# Substitutions in a minibinder against a Rhodobacterales thioesterase domain

The site on this thioesterase domain-containing protein from Rhodobacterales posed a problem of mixed chemistry. Hydrophobic side chains lay beside arginines, glutamines and exposed backbone groups. A binder had to cover the greasy surface while offering partners to any polar groups it took away from water.

Target sequence: MPETAPETARARQSRIARQFIEAIPHAQALGMHLDSVGPEGAVISMPWDERFIGDLRSRVIHGGVISALMDTCCGAAVMGHEKSISATATIDLRIDYMRAATPGQRLIARAKCYHVTRSVAFVRAWAMDEDESNPVATATAAFTVEG

Starting design, a 74-residue minibinder: HSNNFSMSNLAMLKQAEALIDKGPDFSIDQMSDFFDDMQELKDEGKLSKKEEKLFDKVYEKFKKAVEKERKKNQ

Backbone model:
């Protein structure tokens, strides 16, 4: 093999985080990709799949797909918060569905953990298809935290 | 901040343990890669004592879960 440049510590941590998130059963099943995660939030994308259709007549994506994407992205944002959060679980995820995602288009979620108390992390999130100016859904969420 | 990725090793290990305890639904290949990279950190002395202890525990659980799943496919 030809010589390659040494991998930075940051690049290795990025690979580790992606490997972990993408190993989660629903993330793997839906083809989720961790695009970024850190103190400023998380971004997860996933490709469209014919299996996501919840209503064959309207071809609307199943609501459980959107909620799984948003919940995973919110959890990643909590785990990426600069306070060293060692464990977390979803308490509540409230989603406002604004429109149907367009079949055939990639889905993208963004989440920001904007406040952490001793026991709760608060997160805002957005889901989009390829029309990024027009969110498919927005959410607010709360997660347990262990310091 | 210019970091693309930042998640704590301890958080990832605790979540991995929870996934493994619930059953073998996780992606074995992706989880194997995760543990390989964590092993490299351990070998380089880059895990804290707490992280190393949890890593050793969770990795053993993972190996047992993978072996159990492979026996079910025979």
């Amino acid at each position: 093999m030809p010589e390659t440049a040494p991998e930075t510590a940051r690049a290795r941590q990025s690979r580790i985080a992606r490997q972990f998130i993408e190993a989660i059963p629903h993330a793997q099943a839906l083809g989720m990709h961790l695009d970024s995660v850190g103190p400023e939030g998380a971004v997860i994308s996933m490709p469209w799949d014919e299996r996501f259709i919840g209503d064959l007549r309207s071809r609307v994506i199943h609501g459980g797909v959107i909620s799984a994407l948003m919940d995973t992205c919110c959890g990643a944002a909590v785990m990426g918060h600069e306070k060293s959060i060692s464990a977390t679980a979803t308490i509540d995820l409230r989603i406002d569905y604004m429109r149907a995602a367009t079949p055939g288009q990639r889905l993208i979620a963004r989440a920001k953990c904007y406040h952490v108390t001793r026991s709760v992390a608060f997160v805002r999130a957005w889901a989009m298809d390829e029309d990024e100016s027009n969110p498919v859904a927005t959410a607010t969420a709360a997660f347990t935290v262990e310091g | 901040h210019s970091n693309n990725f930042s998640m704590s090793n301890l958080a990832m290990l605790k979540q991995a343990e929870a996934l493994i305890d619930k059953g073998p639904d996780f992606s074995i290949d992706q989880m194997s890669d995760f543990f390989d990279d964590m092993q490299e950190l351990k070998d380089e002395g880059k895990l804290s004592k707490k992280e190393e202890k949890l890593f050793d525990k969770v990795y053993e659980k993972f190996k047992k879960a993978v072996e159990k799943e492979r026996k079910k496919n025979q």

All structures and effects on binding were computed, not measured, with each verdict resting on a structure prediction model's assessment of the interface. Each mutant was compared with its parent, the best design up to that point, and a substitution was carried forward only if it came out ahead.

Mutant 1. E44D, in the binder's second helix, came out behind in the prediction. Glu44 had formed a salt bridge with target Arg12, and aspartate kept it, while binder Lys46 no longer sat near that like-charged arginine. Neither observation explained the setback, though a side chain one methylene shorter may have reached its partner less comfortably.

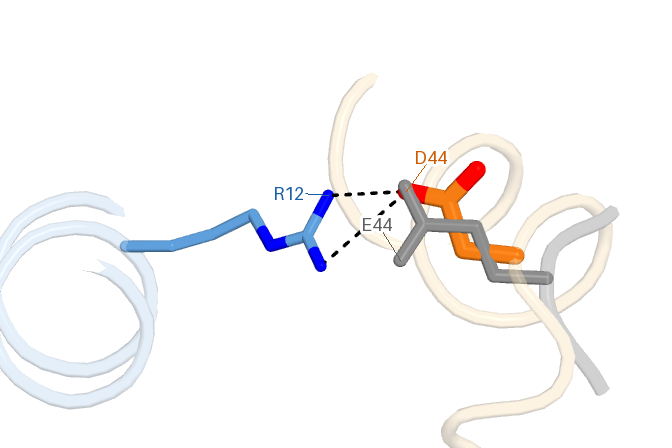
E44D beside target Arg12, with the old side chain in gray, the new one in orange and the target in blue. These views use one predicted model apiece and draw its polar contacts as dashes; the text goes by what most predictions agree on, which may be fewer bonds.

Mutant 2. Q30Y, near the start of the second helix, also fell behind the parent. Tyrosine lay against target Glu22 and Ala23, just as glutamine had. The aromatic ring thus added bulk without finding new partners, although the contacts gave no clear reason for a penalty.

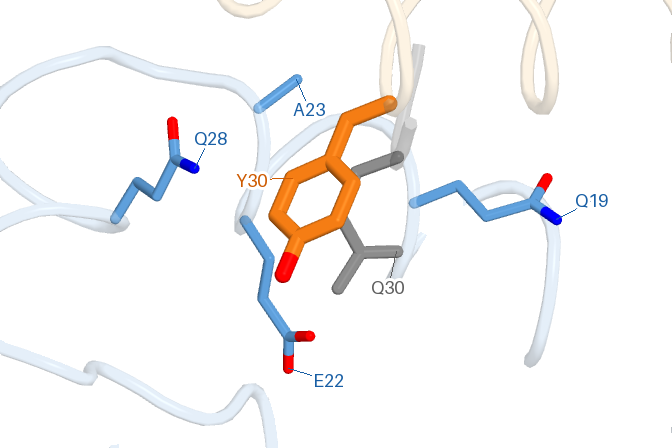
Q30Y with target Gln19, Glu22, Ala23 and Gln28.

Mutant 3. Q30N came out ahead in the prediction and became the parent. The shorter amide still rested on target Glu22 and Ala23, and elsewhere binder Ser8 gained a backbone hydrogen bond with target Met79. A more compact residue here may have let the whole binder settle differently.

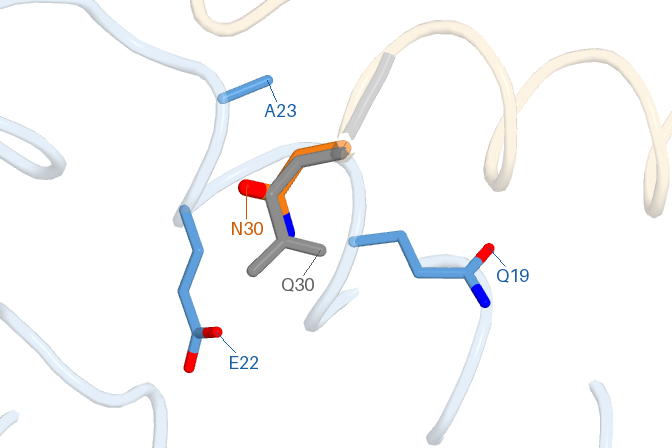
Q30N with target Gln19, Glu22 and Ala23.

Mutant 4. F34Q, in the second helix, put the design far behind. Phe34 had covered target Ile16 and Phe20 and made a backbone hydrogen bond to Gln19. With glutamine, the binder could not be placed reliably. A polar amide was probably a poor replacement for a ring on this hydrophobic face of the target helix.

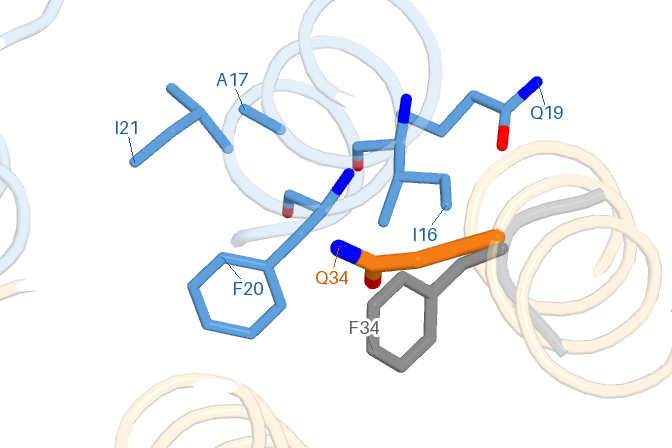
F34Q laid onto the parent's pose, with target Ile16, Ala17, Gln19, Phe20 and Ile21.

Mutant 5. With A11L, in the first helix, the mutant came out far behind. Alanine had touched target Met79 and Ser86, whereas leucine kept only Ser86. Binder Phe5 also lost its packing against target Ser14, Asp35 and Ser36, suggesting that extra bulk had disturbed the neighbouring binder loop.

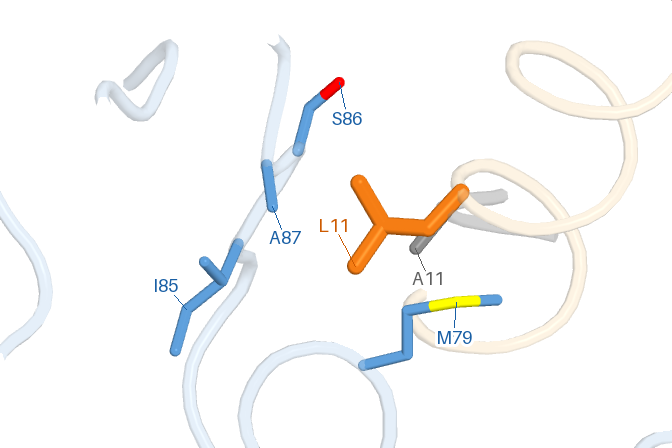
A11L with target Met79, Ile85, Ser86 and Ala87.

Mutant 6. L19F, further along the first helix, trailed the parent in the prediction. Leucine had met target Phe20 and Ile24, while phenylalanine shifted to Ile24 and Pro25. Binder Asn30 gained a hydrogen bond to the backbone of target Glu22, but binder Ser8 lost its bond to Met79 and binder Lys14 its salt bridge with Glu146. The rigid ring seemed to fit less well despite being hydrophobic too.

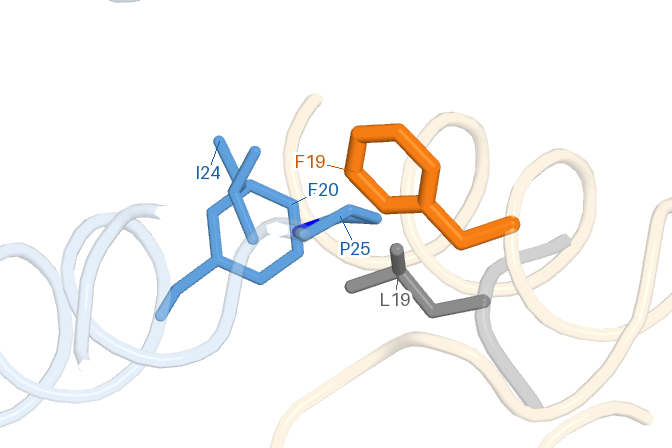
L19F with target Phe20, Ile24 and Pro25.

Mutant 7. F5Y, in the binder's N-terminal loop, moved ahead and was kept. Phenylalanine had contacted target Ser14, Arg18 and the stretch from Leu34 to Val37, but tyrosine lay against Arg10 instead. Binder Ser6 switched its hydrogen bonding from target Val37 to Gln13, and binder Asn30 bonded to the backbone of Glu22. The hydroxyl may have favored another loop arrangement, though the contacts alone did not explain the gain.

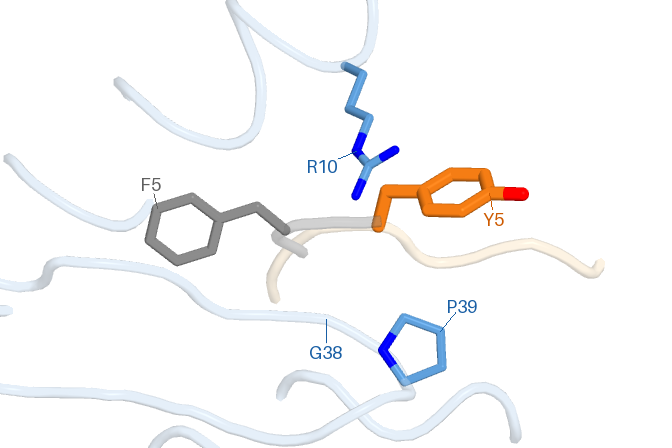
F5Y with target Arg10, Gly38 and Pro39, the old binder laid onto the new pose.

Mutant 8. A11L, now in the parent carrying Tyr5, came out behind. Leucine retained alanine's contacts with target Met79 and Ser86 and added Ile85, while binder Ser6 lost its hydrogen bond to target Gln13. Touching more of the target did not help, plausibly because the space was too tight for leucine.

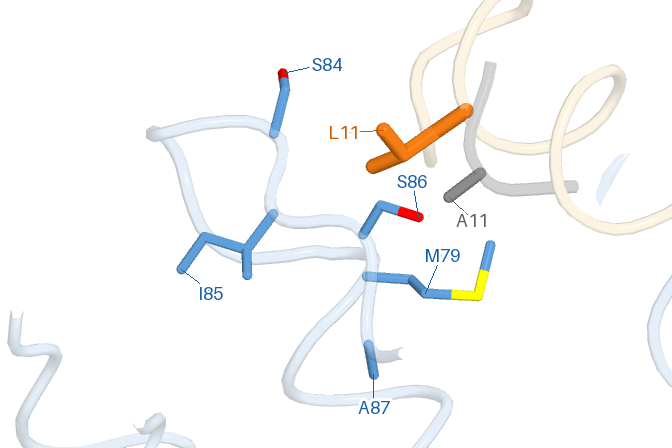
A11L with target Met79, Ser84, Ile85, Ser86 and Ala87.

Mutant 9. The prediction placed M12Q, in the first helix, far behind. Methionine had lain across target Ile16, Ala17 and Phe20, and the mutant yielded no trustworthy bound arrangement. Because glutamine has a similar length, the likely cause was polarity, introduced on the same patch that binder Phe34 covered.

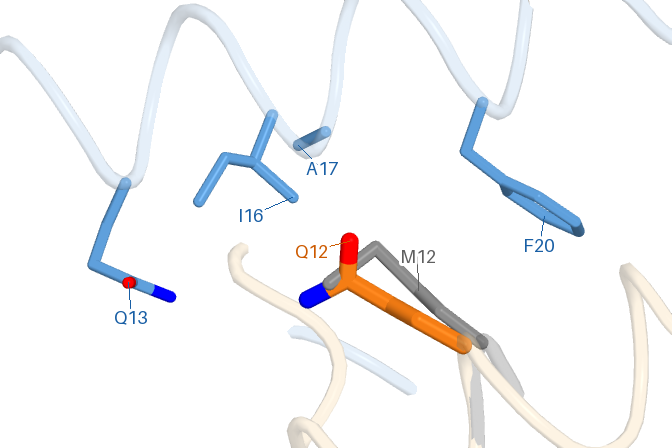
M12Q laid onto the parent's pose, with target Gln13, Ile16, Ala17 and Phe20.

Mutant 10. E44Q finished level with the parent and was not kept. The salt bridge to target Arg12 became a hydrogen bond. Glutamine preserved glutamate's length without its charge, whereas aspartate had done the reverse, so reach appeared to matter more than charge here.

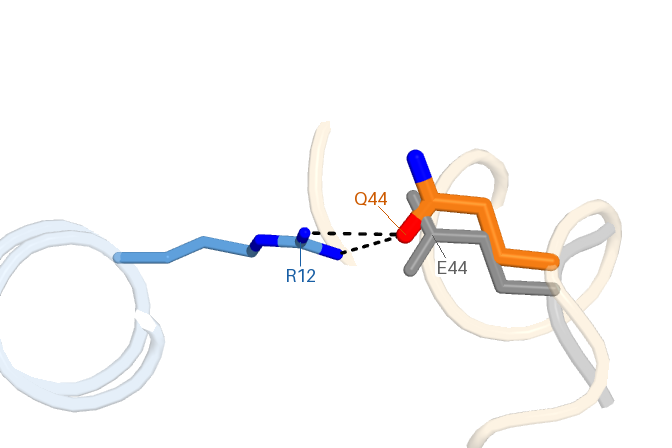
E44Q beside target Arg12.

Mutant 11. M7V, in the N-terminal loop, came out behind. Methionine had reached among target Ala17, Phe20, Ile21, Val37, Ala76 and Met79. Valine kept only Val37 and Met79 of these and contacted Gln13, which binder Ser6 released. Binder Met12 also lost target Phe20, although binder Asn30 gained a hydrogen bond to Gln19. Valine was probably too short to fill this hydrophobic pocket.

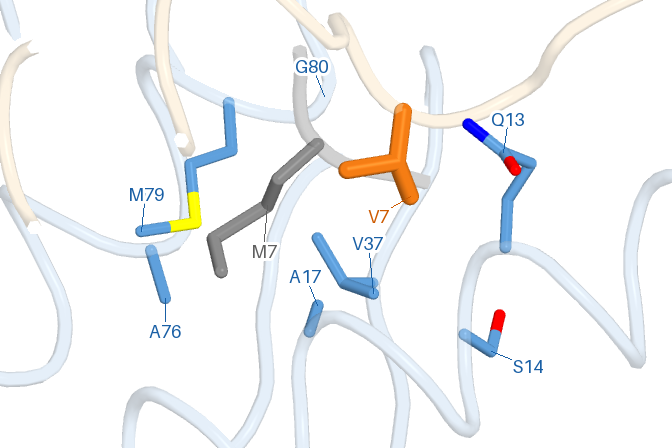
M7V with target Gln13, Ala17, Val37, Ala76 and Met79.

Mutant 12. L10A, in the first helix, left the prediction about unchanged, and the parent stayed. Alanine touched target Ser86 as leucine had, so leucine's additional carbons apparently contributed little against this small polar residue.

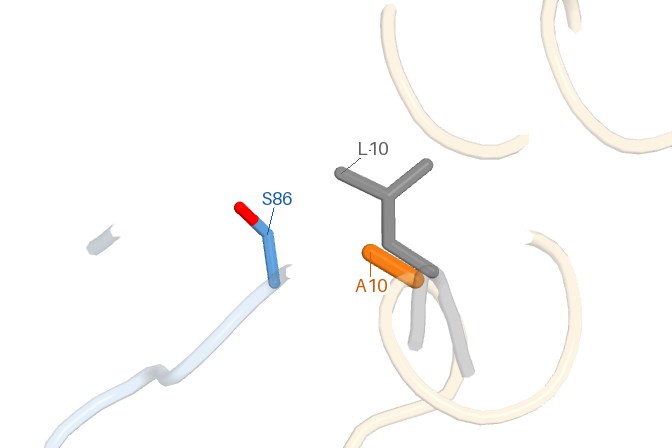
L10A beside target Ser86.

Mutant 13. N30Y ended up behind the parent. Tyrosine preserved the packing against target Glu22 and Ala23 but gave up asparagine's hydrogen bond to the Glu22 backbone. Having now trailed both amides, the ring seemed less suited to this spot than a compact polar group.

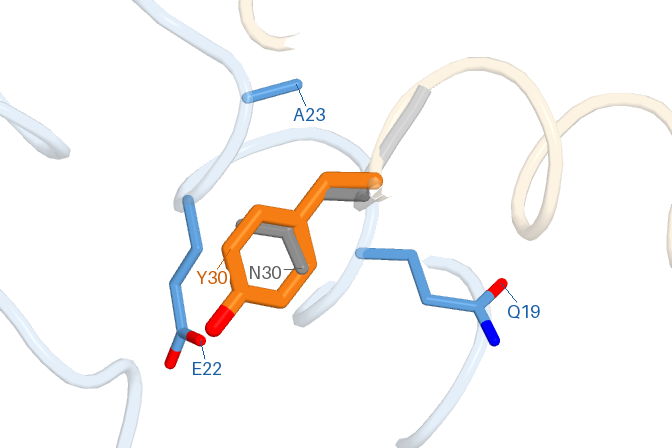
N30Y with target Gln19, Glu22 and Ala23.

Mutant 14. Q15W, in the first helix, came out far behind in the prediction. Glutamine had rested on target Phe20 and hydrogen-bonded to the backbone of Thr88. Tryptophan lost that bond while spreading over Phe20, Ile21, Ile24, Gly75 and Met79. Binder Tyr5 also left target Arg10, and binder Ser6 lost its bond to Gln13. The indole may have made room for itself at the expense of the wider fit.

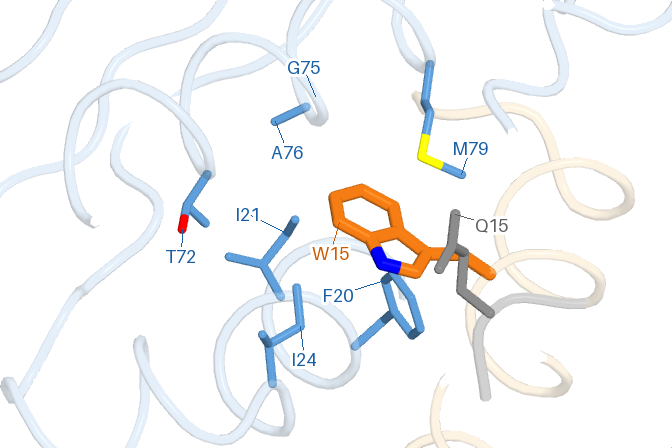
Q15W with target Phe20, Ile21, Ile24, Gly75 and Met79.

Mutant 15. S6G, in the N-terminal loop, came out ahead and was carried forward. Serine had touched target Gln13 and bonded to its backbone, whereas glycine only grazed the nearby surface. Binder Ala11 lost its packing against target Ser86, and binder Asn30 its bond to Glu22. These losses did not explain the gain, but glycine's backbone freedom may have relaxed the loop.

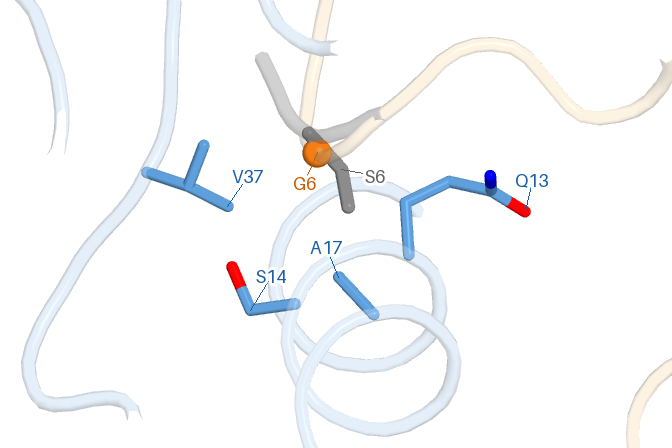
S6G with target Gln13, Ser14, Ala17 and Val37.

Mutant 16. A11V dropped far behind the new parent. Alanine had touched target Met79 and shared a backbone hydrogen bond with Ser86. Valine contacted Met79, Ser84 and Ile85 but lost that bond. Binder Ser8 lost its bonds to target Met79 and Ile85, and binder Leu10 left Ser86, although binder Gln15 gained a bond to the Ala87 backbone. Branching at the beta carbon probably held the two chains apart.

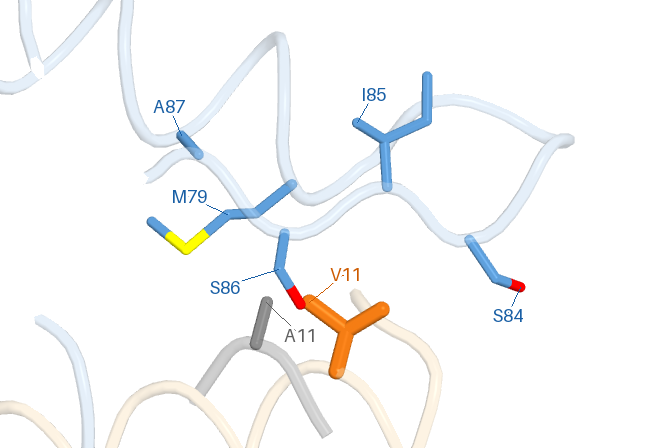
A11V with target Met79, Ser84, Ile85, Ser86 and Ala87.

Mutant 17. A11I likewise came out far behind. Isoleucine touched target Met79, Ser84, Ile85 and Ser86, yet the same hydrogen bonds and the binder Leu10 contact disappeared as with valine. New bonds from binder Gln15 to target Ser86 and Ala87 did not compensate. Every larger residue tried here had lost to alanine, pointing to a size limit.

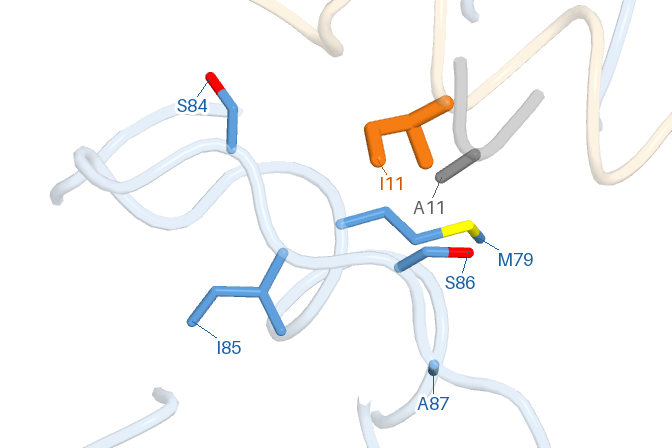
A11I with target Met79, Ser84, Ile85, Ser86 and Ala87.

Mutant 18. S27H, in the loop between the first two helices, fell behind in the prediction. Histidine kept serine's backbone hydrogen bond with target Ala23 and its packing against Ala23 and Gln28. Binder Leu19 shifted from target Pro25 to Phe20, binder Ala11 regained packing against Ser86, and binder Lys14 again paired with Glu146. None of this clearly accounted for the result.

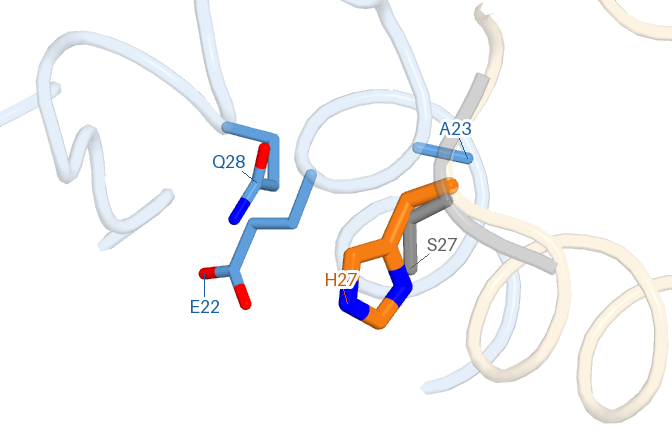
S27H with target Glu22, Ala23 and Gln28.

Mutant 19. M7L came out even with the parent and was not adopted. Leucine retained methionine's contacts with target Ala17, Ile21, Ala76 and Met79, missing only Val37. Binder Tyr5 gained a backbone bond to target Ser14 and binder Met12 reached Met79, while binder Ala16 left Phe20. Unlike valine, leucine seemed long enough to occupy the pocket.

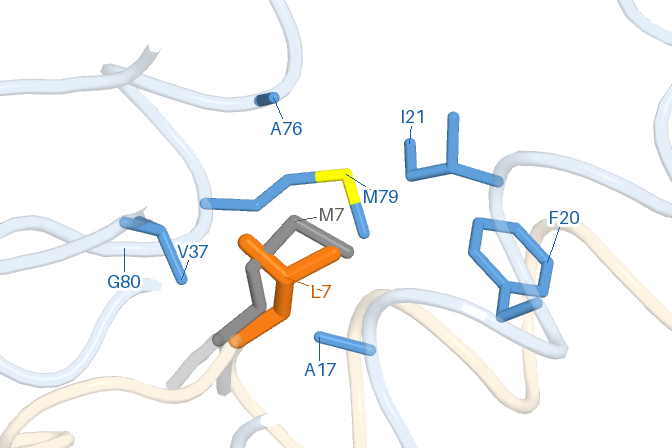
M7L with target Ala17, Phe20, Ile21, Val37, Ala76 and Met79.

The best design overall was mutant 15, which carried Q30N, F5Y and S6G. It came out far ahead of the starting design, and its interface was predicted with confidence.

Final sequence: HSNNYGMSNLAMLKQAEALIDKGPDFSIDNMSDFFDDMQELKDEGKLSKKEEKLFDKVYEKFKKAVEKERKKNQ

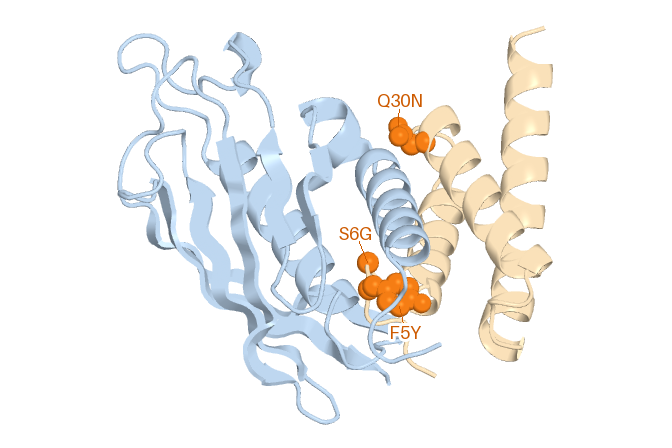
The final complex, with the target in pale blue, the binder in pale orange and side chains that differ from the start as orange spheres.

Taken together, the predictions favored a binder that covered the target's hydrophobic surface with well-fitted nonpolar side chains. Binder Met12 and Phe34 appeared to carry the interface over target Ile16 and Phe20, and glutamine at either position was very costly. Binder position 7 needed the reach of methionine or leucine to enter the pocket lined by target Ala17, Ile21, Ala76 and Met79.

Around that core, the predictions favored small or polar binder residues: alanine at 11, where the backbones approached closely, glycine at 6, serine at 27, asparagine at 30, and glutamine at 15 beside the backbone of target Thr88. Tyrosine was preferred to phenylalanine at binder position 5, and either glutamate or glutamine at 44 served against target Arg12. The changes to avoid were polarity in the core, shorter side chains at 7 and 44, added bulk at 11, and the rings tried at 15, 19, 27 and 30, even when they touched more of the target.